Client: The target is the bacterial heterocyst frequency control protein PatD: MLPTLHQNAYQKLLTLLRGLREQLDSPNSRVTVIQEKFQQIQQVFQEEVMLLESDELEGTFASHFQSMQTEMHRALRLLGTDILFLRSSKQAATSEQRLAAIRDRVDNSIGFCQAILTFESE

My starting minibinder is: MSVLERFLRRLERLRERAGEMSLEEALDELSRIAVEIVESDDDLSDDEGDALRRRIEEADDDFFRRHV

The two are predicted to dock like this:
């Protein structure tokens, strides 16, 4: 069973990722708004998620949690890089392609959060 | 040497040195390179930027595999 602290942190992260995902579908989406929402995600990850300990978890669940958290960390690093390159896009077609890639990466990140939260639901 | 070639060489050198670095040190340097690439955007085409973005993702994957 996932402790309340772990569940609250990942639920908060999931909520923020869904907010970013909605922003990415807005026809008037601006890079500065995308960056601001991503900064909120980074702050929660750094201050709440990275501080979570796996040694309070039992057995194979602790190993699974660590693996998913490591994958989440990598996904957010690459998402940050993608958003930097979105900002530097010069052609509309390039911006659309990079936005599509960002949407896919945010979807994957949401999937990691859901997997962690659902696993606790045994 | 072009701007693209300078960044490609810098990424190559980082990957060669990564075995002597902690994962955190290697990822921090990779992040700094990414920011510098974006700050040089006037000197890079979108296609050149995509090539560098792919190389950054490859480097991140490489560092992850080495330290995991």
């Amino acid at each position: 069973m996932l402790p309340t602290l772990h569940q609250n942190a990942y639920q908060k992260l999931l909520t923020l990722l869904r907010g970013l995902r909605e922003q990415l579908d807005s026809p008037n989406s601006r890079v500065t708004v995308i960056q601001e929402k991503f900064q909120q995600i980074q702050q929660v990850f750094q201050e709440e998620v990275m501080l979570l300990e796996s040694d309070e978890l039992e057995g194979t669940f602790a190993s699974h949690f660590q693996s998913m958290q490591t994958e989440m960390h990598r996904a957010l690093r690459l998402l940050g890089t993608d958003i930097l390159f979105l900002r530097s896009s010069k052609q509309a077609a390039t911006s659309e392609q990079r936005l599509a890639a960002i949407r896919d990466r945010v979807d994957n990140s949401i999937g990691f959060c859901q997997a962690i939260l659902t696993f606790e639901s045994e | 040497m072009s701007v693209l070639e300078r960044f490609l060489r810098r990424l190559e050198r980082l990957r060669e040195r990564a075995g002597e670095m902690s994962l955190e040190e290697a990822l921090d340097e990779l992040s700094r390179i990414a920011v510098e690439i974006v700050e040089s955007d006037d000197d890079l085409s979108d296609d050149e930027g995509d090539a560098l973005r792919r190389r950054i993702e490859e480097a991140d994957d490489d560092f992850f595999r080495r330290h995991v």

What is the site like?

Consultant: It is mostly helical and positively charged. Target R74, R77, R98 and R105 accompany hydrophobic L78, L84 and F85, with a loop at S89, K90 and Q91. The binder faces it with helices 2 and 3. Here, residues numbered 70 or higher are PatD's, and lower numbers are the binder's. All structures and binding effects we discuss are computed, not measured.

Client: What does D46Q+D60S, in helix 3, do?

Consultant: It is predicted to be tolerated. Q46 keeps the hydrogen bond to target T94 but releases the loop. S60 gives up salt bridges to R74 and R77, while binder E24 and D28 pick up R77. Losses and gains may offset each other. The starting sequence remains the working design.

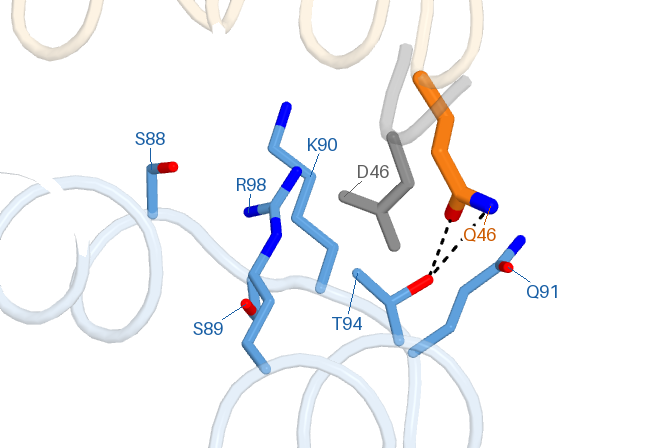
D46Q beside target S88, S89, K90, Q91, T94 and R98, with the old side chain gray, the new orange and the target blue. Throughout, dashed lines are the polar contacts of just the one model drawn; some don't hold up in repeat predictions, and the text doesn't count them.

Client: And D41E, in helix 2?

Consultant: Predicted binding is essentially unchanged, so D41 stays. The longer acid still rests against target S88, and the hydrogen bond to K90 uses the binder's backbone, which both residues supply.

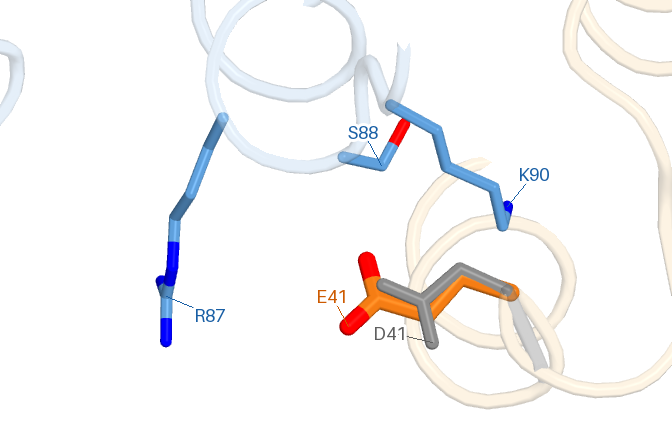
D41E with target R87, S88 and K90.

Client: How about I37M+I56V, in helices 2 and 3?

Consultant: That is a predicted loss, and it is dropped. Both isoleucines lie against target F85. M37 finds no lasting contact, and the shorter V56 only grazes L78 and T81. Binder D41 also releases S88 and K90. Poorer packing around F85 is a likely cause, though neither substitution is isolated.

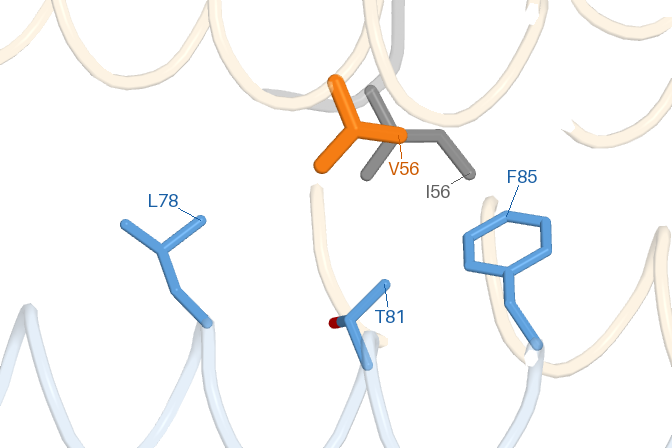
I56V with target L78, T81 and F85.

Client: What if D61N removes a charge from helix 3?

Consultant: The calculation is indifferent, and D61 is retained. A hydrogen bond replaces the salt bridge to target R74, suggesting that a neutral polar partner suffices.

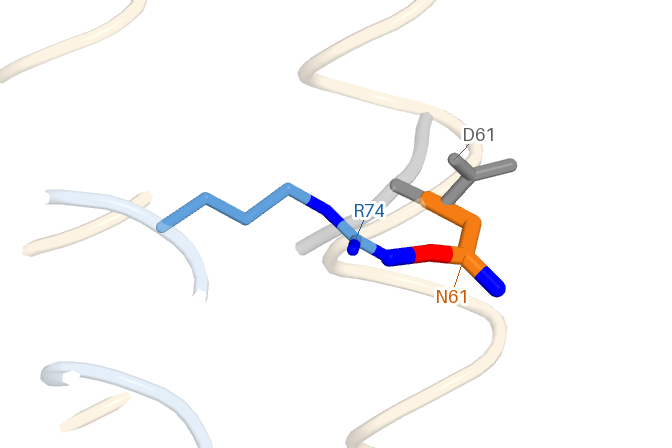
D61N with target R74.

Client: And E57V+D61E, on the same helix?

Consultant: There is no clear predicted change, so neither is kept. V57 loses the glutamate's contact with target L78 and its salt bridge to R105, while E61 only brushes R74. Those charge pairs appear dispensable.

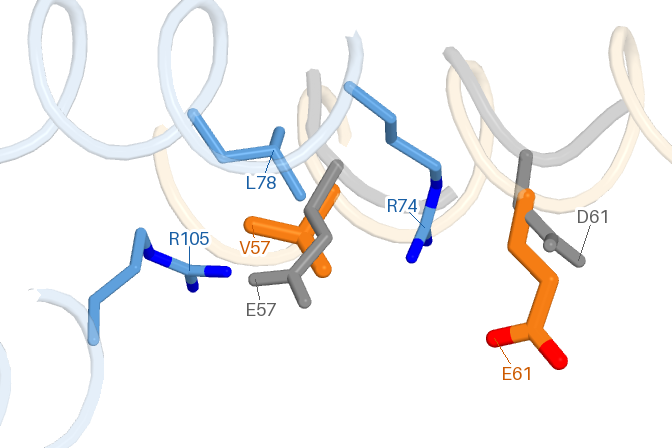
E57V+D61E with target R74, L78 and R105.

Client: What about E57I alone?

Consultant: It is predicted to improve binding and enters the working design. The contacts don't readily explain why: I57 gives up L78 and the salt bridge, and only skims target D82 and R105. Binder R53 merely trades one positive neighbor, R98, for another, R105.

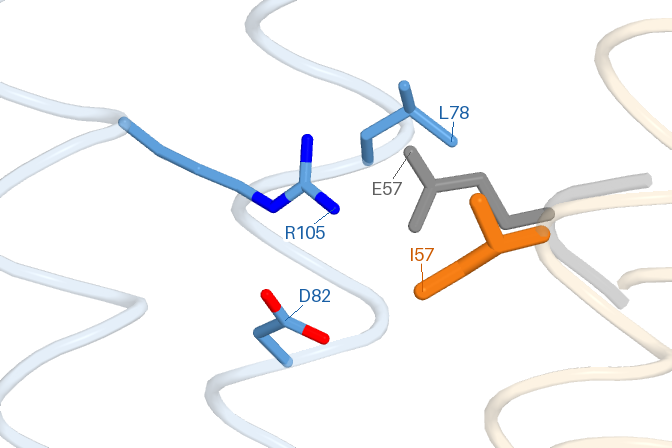
E57I with target L78, D82 and R105.

Client: How does A34G+G49V fare, across helices 2 and 3?

Consultant: It comes out about level in the calculation and is set aside. Position 34 stays marginal near target L84. V49 supplies a side chain against F85, which glycine hardly reached, but the flexible G34 might cost some helix stability.

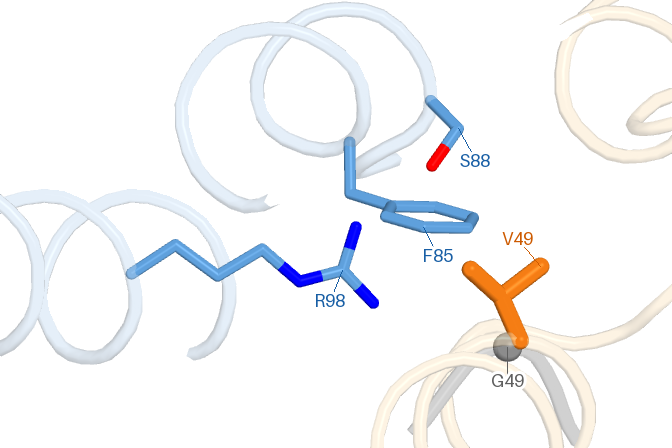
G49V with target F85, S88 and R98.

Client: And E39N, in helix 2?

Consultant: It is predicted to be neutral and isn't adopted. E39 has no stable partner, and N39 scarcely reaches target R87, so this position seems peripheral.

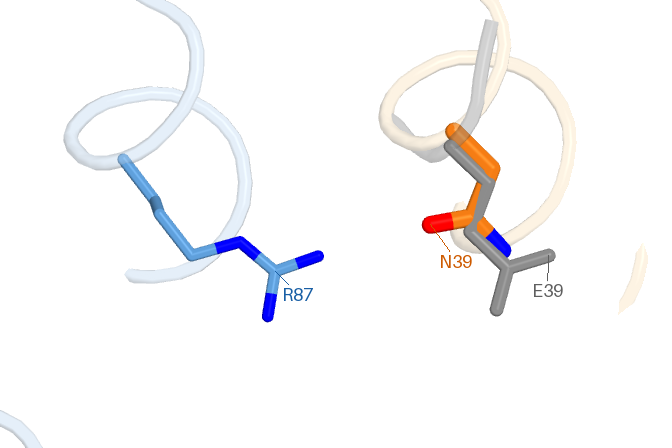
E39N with target R87.

Client: Does R53K, in helix 3, matter?

Consultant: Very little, by the prediction. Lysine preserves both the salt bridge to target D82 and the packing against F85, as suits another long, positive side chain. The working design keeps R53.

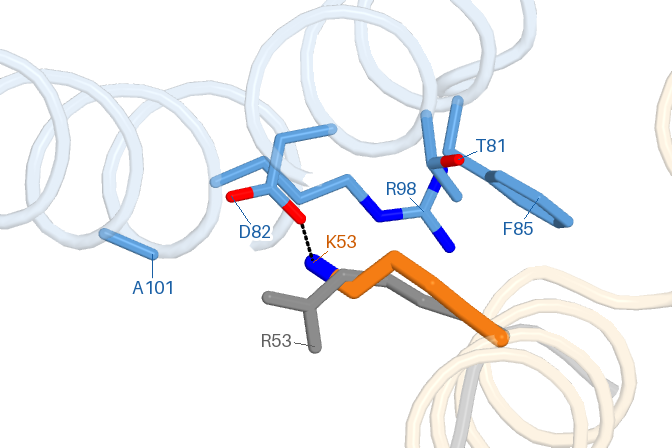
R53K with target T81, D82, F85, R98 and A101.

Client: What happens with D41E+D46N, on either side of the binder's loop?

Consultant: The pair is predicted to impair binding and is discarded. E41 keeps its contacts, but N46 loses the hydrogen bonds to target T94, R98 and the backbone of K90 and Q91. Binder I56 also leaves F85. Since D41E alone was tolerated earlier, D46N is the likelier cause; an amide may suit this loop less well than a carboxylate.

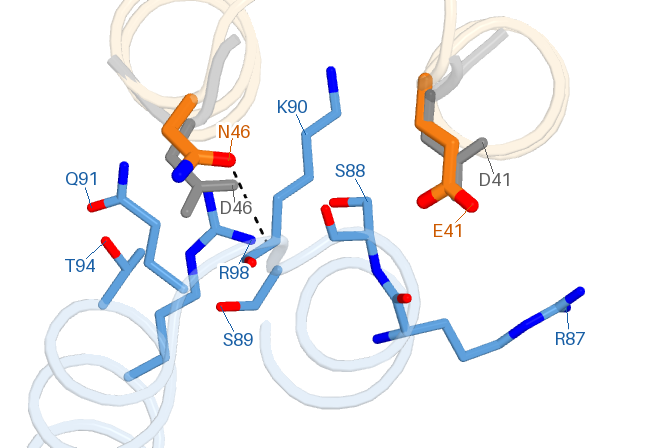
D41E+D46N with target S88, K90, Q91, T94 and R98.

Client: And D41A+D43E, at the end of helix 2?

Consultant: This is a predicted gain, and both join E57I in the working design. A41 retains the contacts with target S88 and K90, while position 43 has no steady partner before or after. Both new residues favor helices more than aspartate does, which may help, but the credit can't be assigned to either.

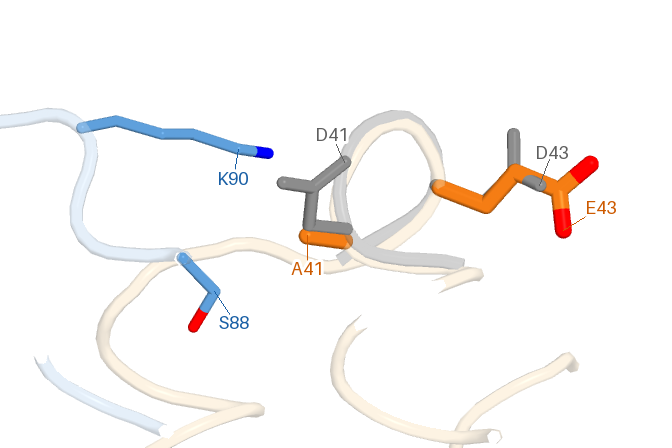
D41A+D43E with target S88 and K90.

Client: What about D50G+R53F, in helix 3?

Consultant: It is disfavored by the calculation and not carried forward. F53 lies against target T81, D82 and F85, but the salt bridges from position 53 to D82 and from 50 to R98 disappear, as does that from binder D60 to R77. Lost polar pairing or a helix loosened by glycine could be responsible.

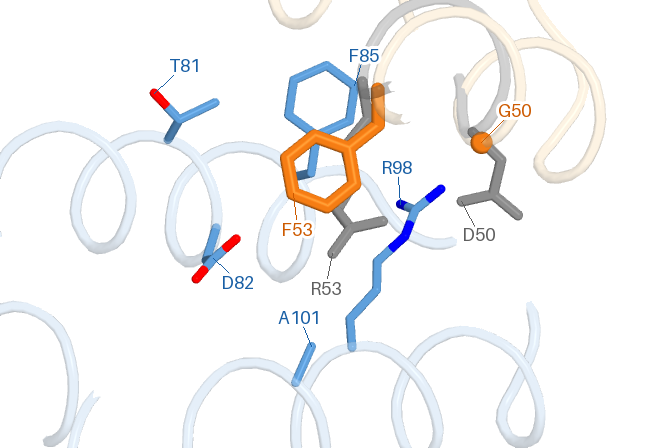
D50G+R53F with target T81, D82, F85, R98 and A101.

Client: And I37N+D46S, in helices 2 and 3?

Consultant: The predicted loss is large, so the working design stands. N37 still meets target F85, but puts a polar amide against the aromatic ring. S46 holds only T94, letting go of the loop and R98. Either change, or both, could account for the damage.

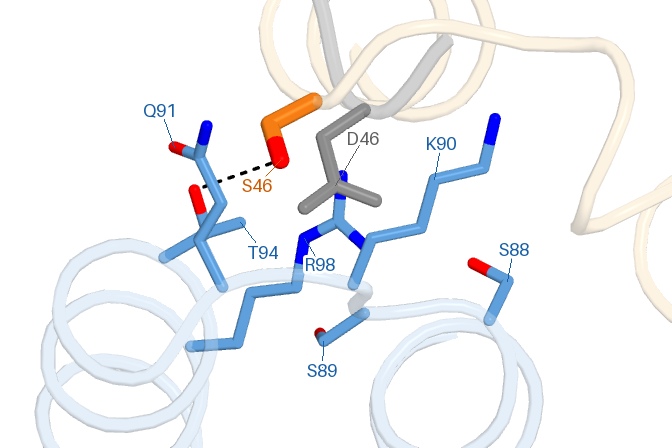
D46S with target S88, S89, K90, Q91, T94 and R98.

Client: How does D50T do in helix 3?

Consultant: It is predicted to be tolerated, without earning a place. Threonine hydrogen-bonds to target R98 where aspartate made a salt bridge, so the charge seems optional.

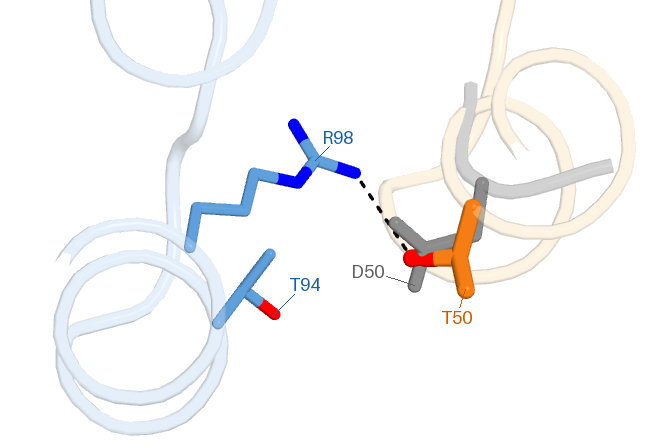
D50T with target T94 and R98.

Client: And S31L, in helix 2?

Consultant: Computed binding hardly moves, and S31 stays. Serine has no consistent contact here, and leucine reaches only the edge of target L84, probably burying too little surface to matter.

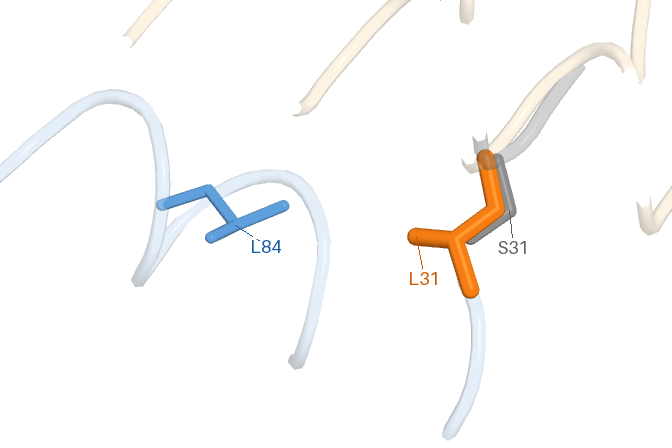
S31L with target L84.

Client: What does D61T do in helix 3?

Consultant: It brings neither a predicted gain nor a loss, and is left out. Like asparagine, threonine exchanges the salt bridge with target R74 for a hydrogen bond.

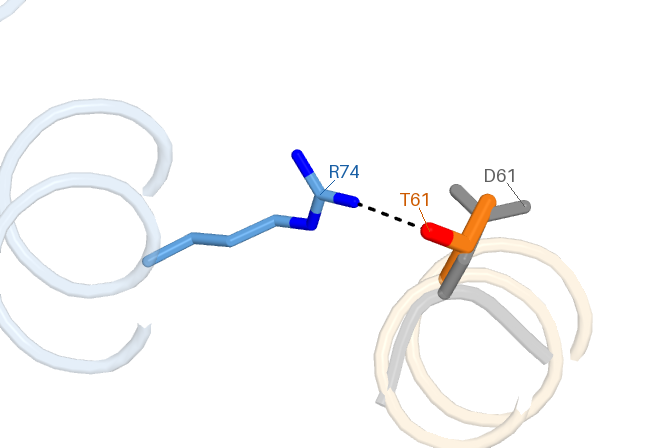
D61T with target R74.

Client: And R53Y, earlier in that helix?

Consultant: The calculation rates it about equal, so R53 remains. Tyrosine's ring covers target T81, D82 and F85, and hydrogen bonds to D82 and R105 replace the salt bridge. Phenylalanine lacks that hydroxyl, but its design also carried D50G, so the comparison is only suggestive.

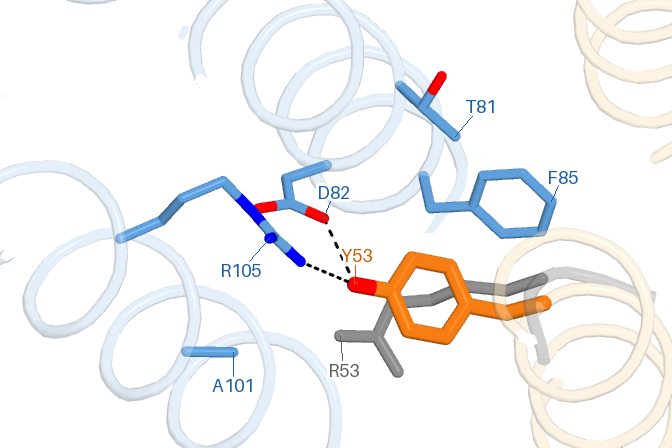
R53Y with target T81, D82, F85, A101 and R105.

Client: What about D60T, also in helix 3?

Consultant: It is predicted to be advantageous and is kept. T60 stays against target L78 but surrenders the salt bridges to R74 and R77. R77 now pairs with binder D28 and hydrogen-bonds to S31, while I56 gains contact with T81. This rearrangement may explain the benefit. D60S also brought D28 to R77, but the accompanying D46Q may have masked any gain.

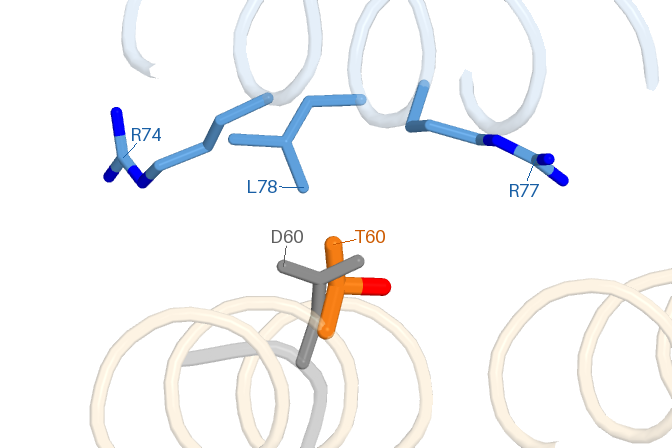
D60T with target R74, R77 and L78.

Client: Which design is best overall?

Consultant: The one carrying D41A+D43E+E57I+D60T, a large predicted gain over the start, with a confidently modelled interface: MSVLERFLRRLERLRERAGEMSLEEALDELSRIAVEIVESADELSDDEGDALRRRIIEATDDFFRRHV

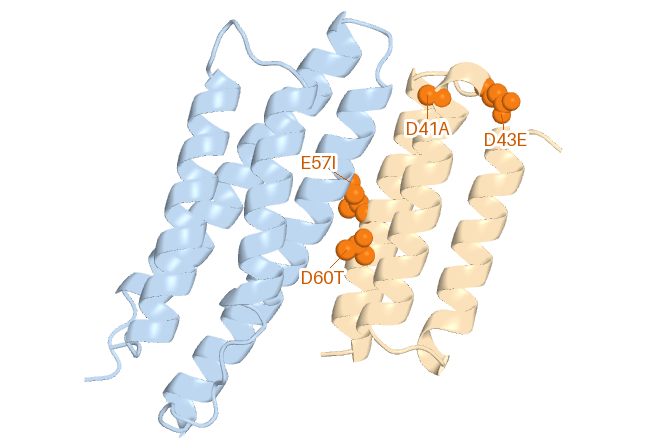
The final complex, with PatD pale blue, the binder pale orange and the substituted side chains as orange spheres.

Client: So what does PatD want from a binder?

Consultant: The predictions favor a hydrophobic center with polar edges. In the final model, binder I37, V38 and I56 gather around target F85, I57 and T60 meet L78, and F64 lies against T70, H73, R74 and R77. Binder E24, D28 and S31 engage R77. At the other end, D46 hydrogen-bonds to the target loop and T94, while the backbones of A41 and L44 hold K90.

Position 53 accepts arginine, lysine or tyrosine, each able to touch F85 and make a polar bond to D82. Although the site is positive, the calculation doesn't reward every acid: neutral polar residues serve at 50 and 61, and each favored design removes an acid from the interface, at 57, 41 or 60.

The changes to avoid are those that disturb the isoleucines at 37 and 56, replace D46, or strip the polar groups from 50 and 53 together. Those predicted losses all come from paired substitutions, so each position's share remains uncertain.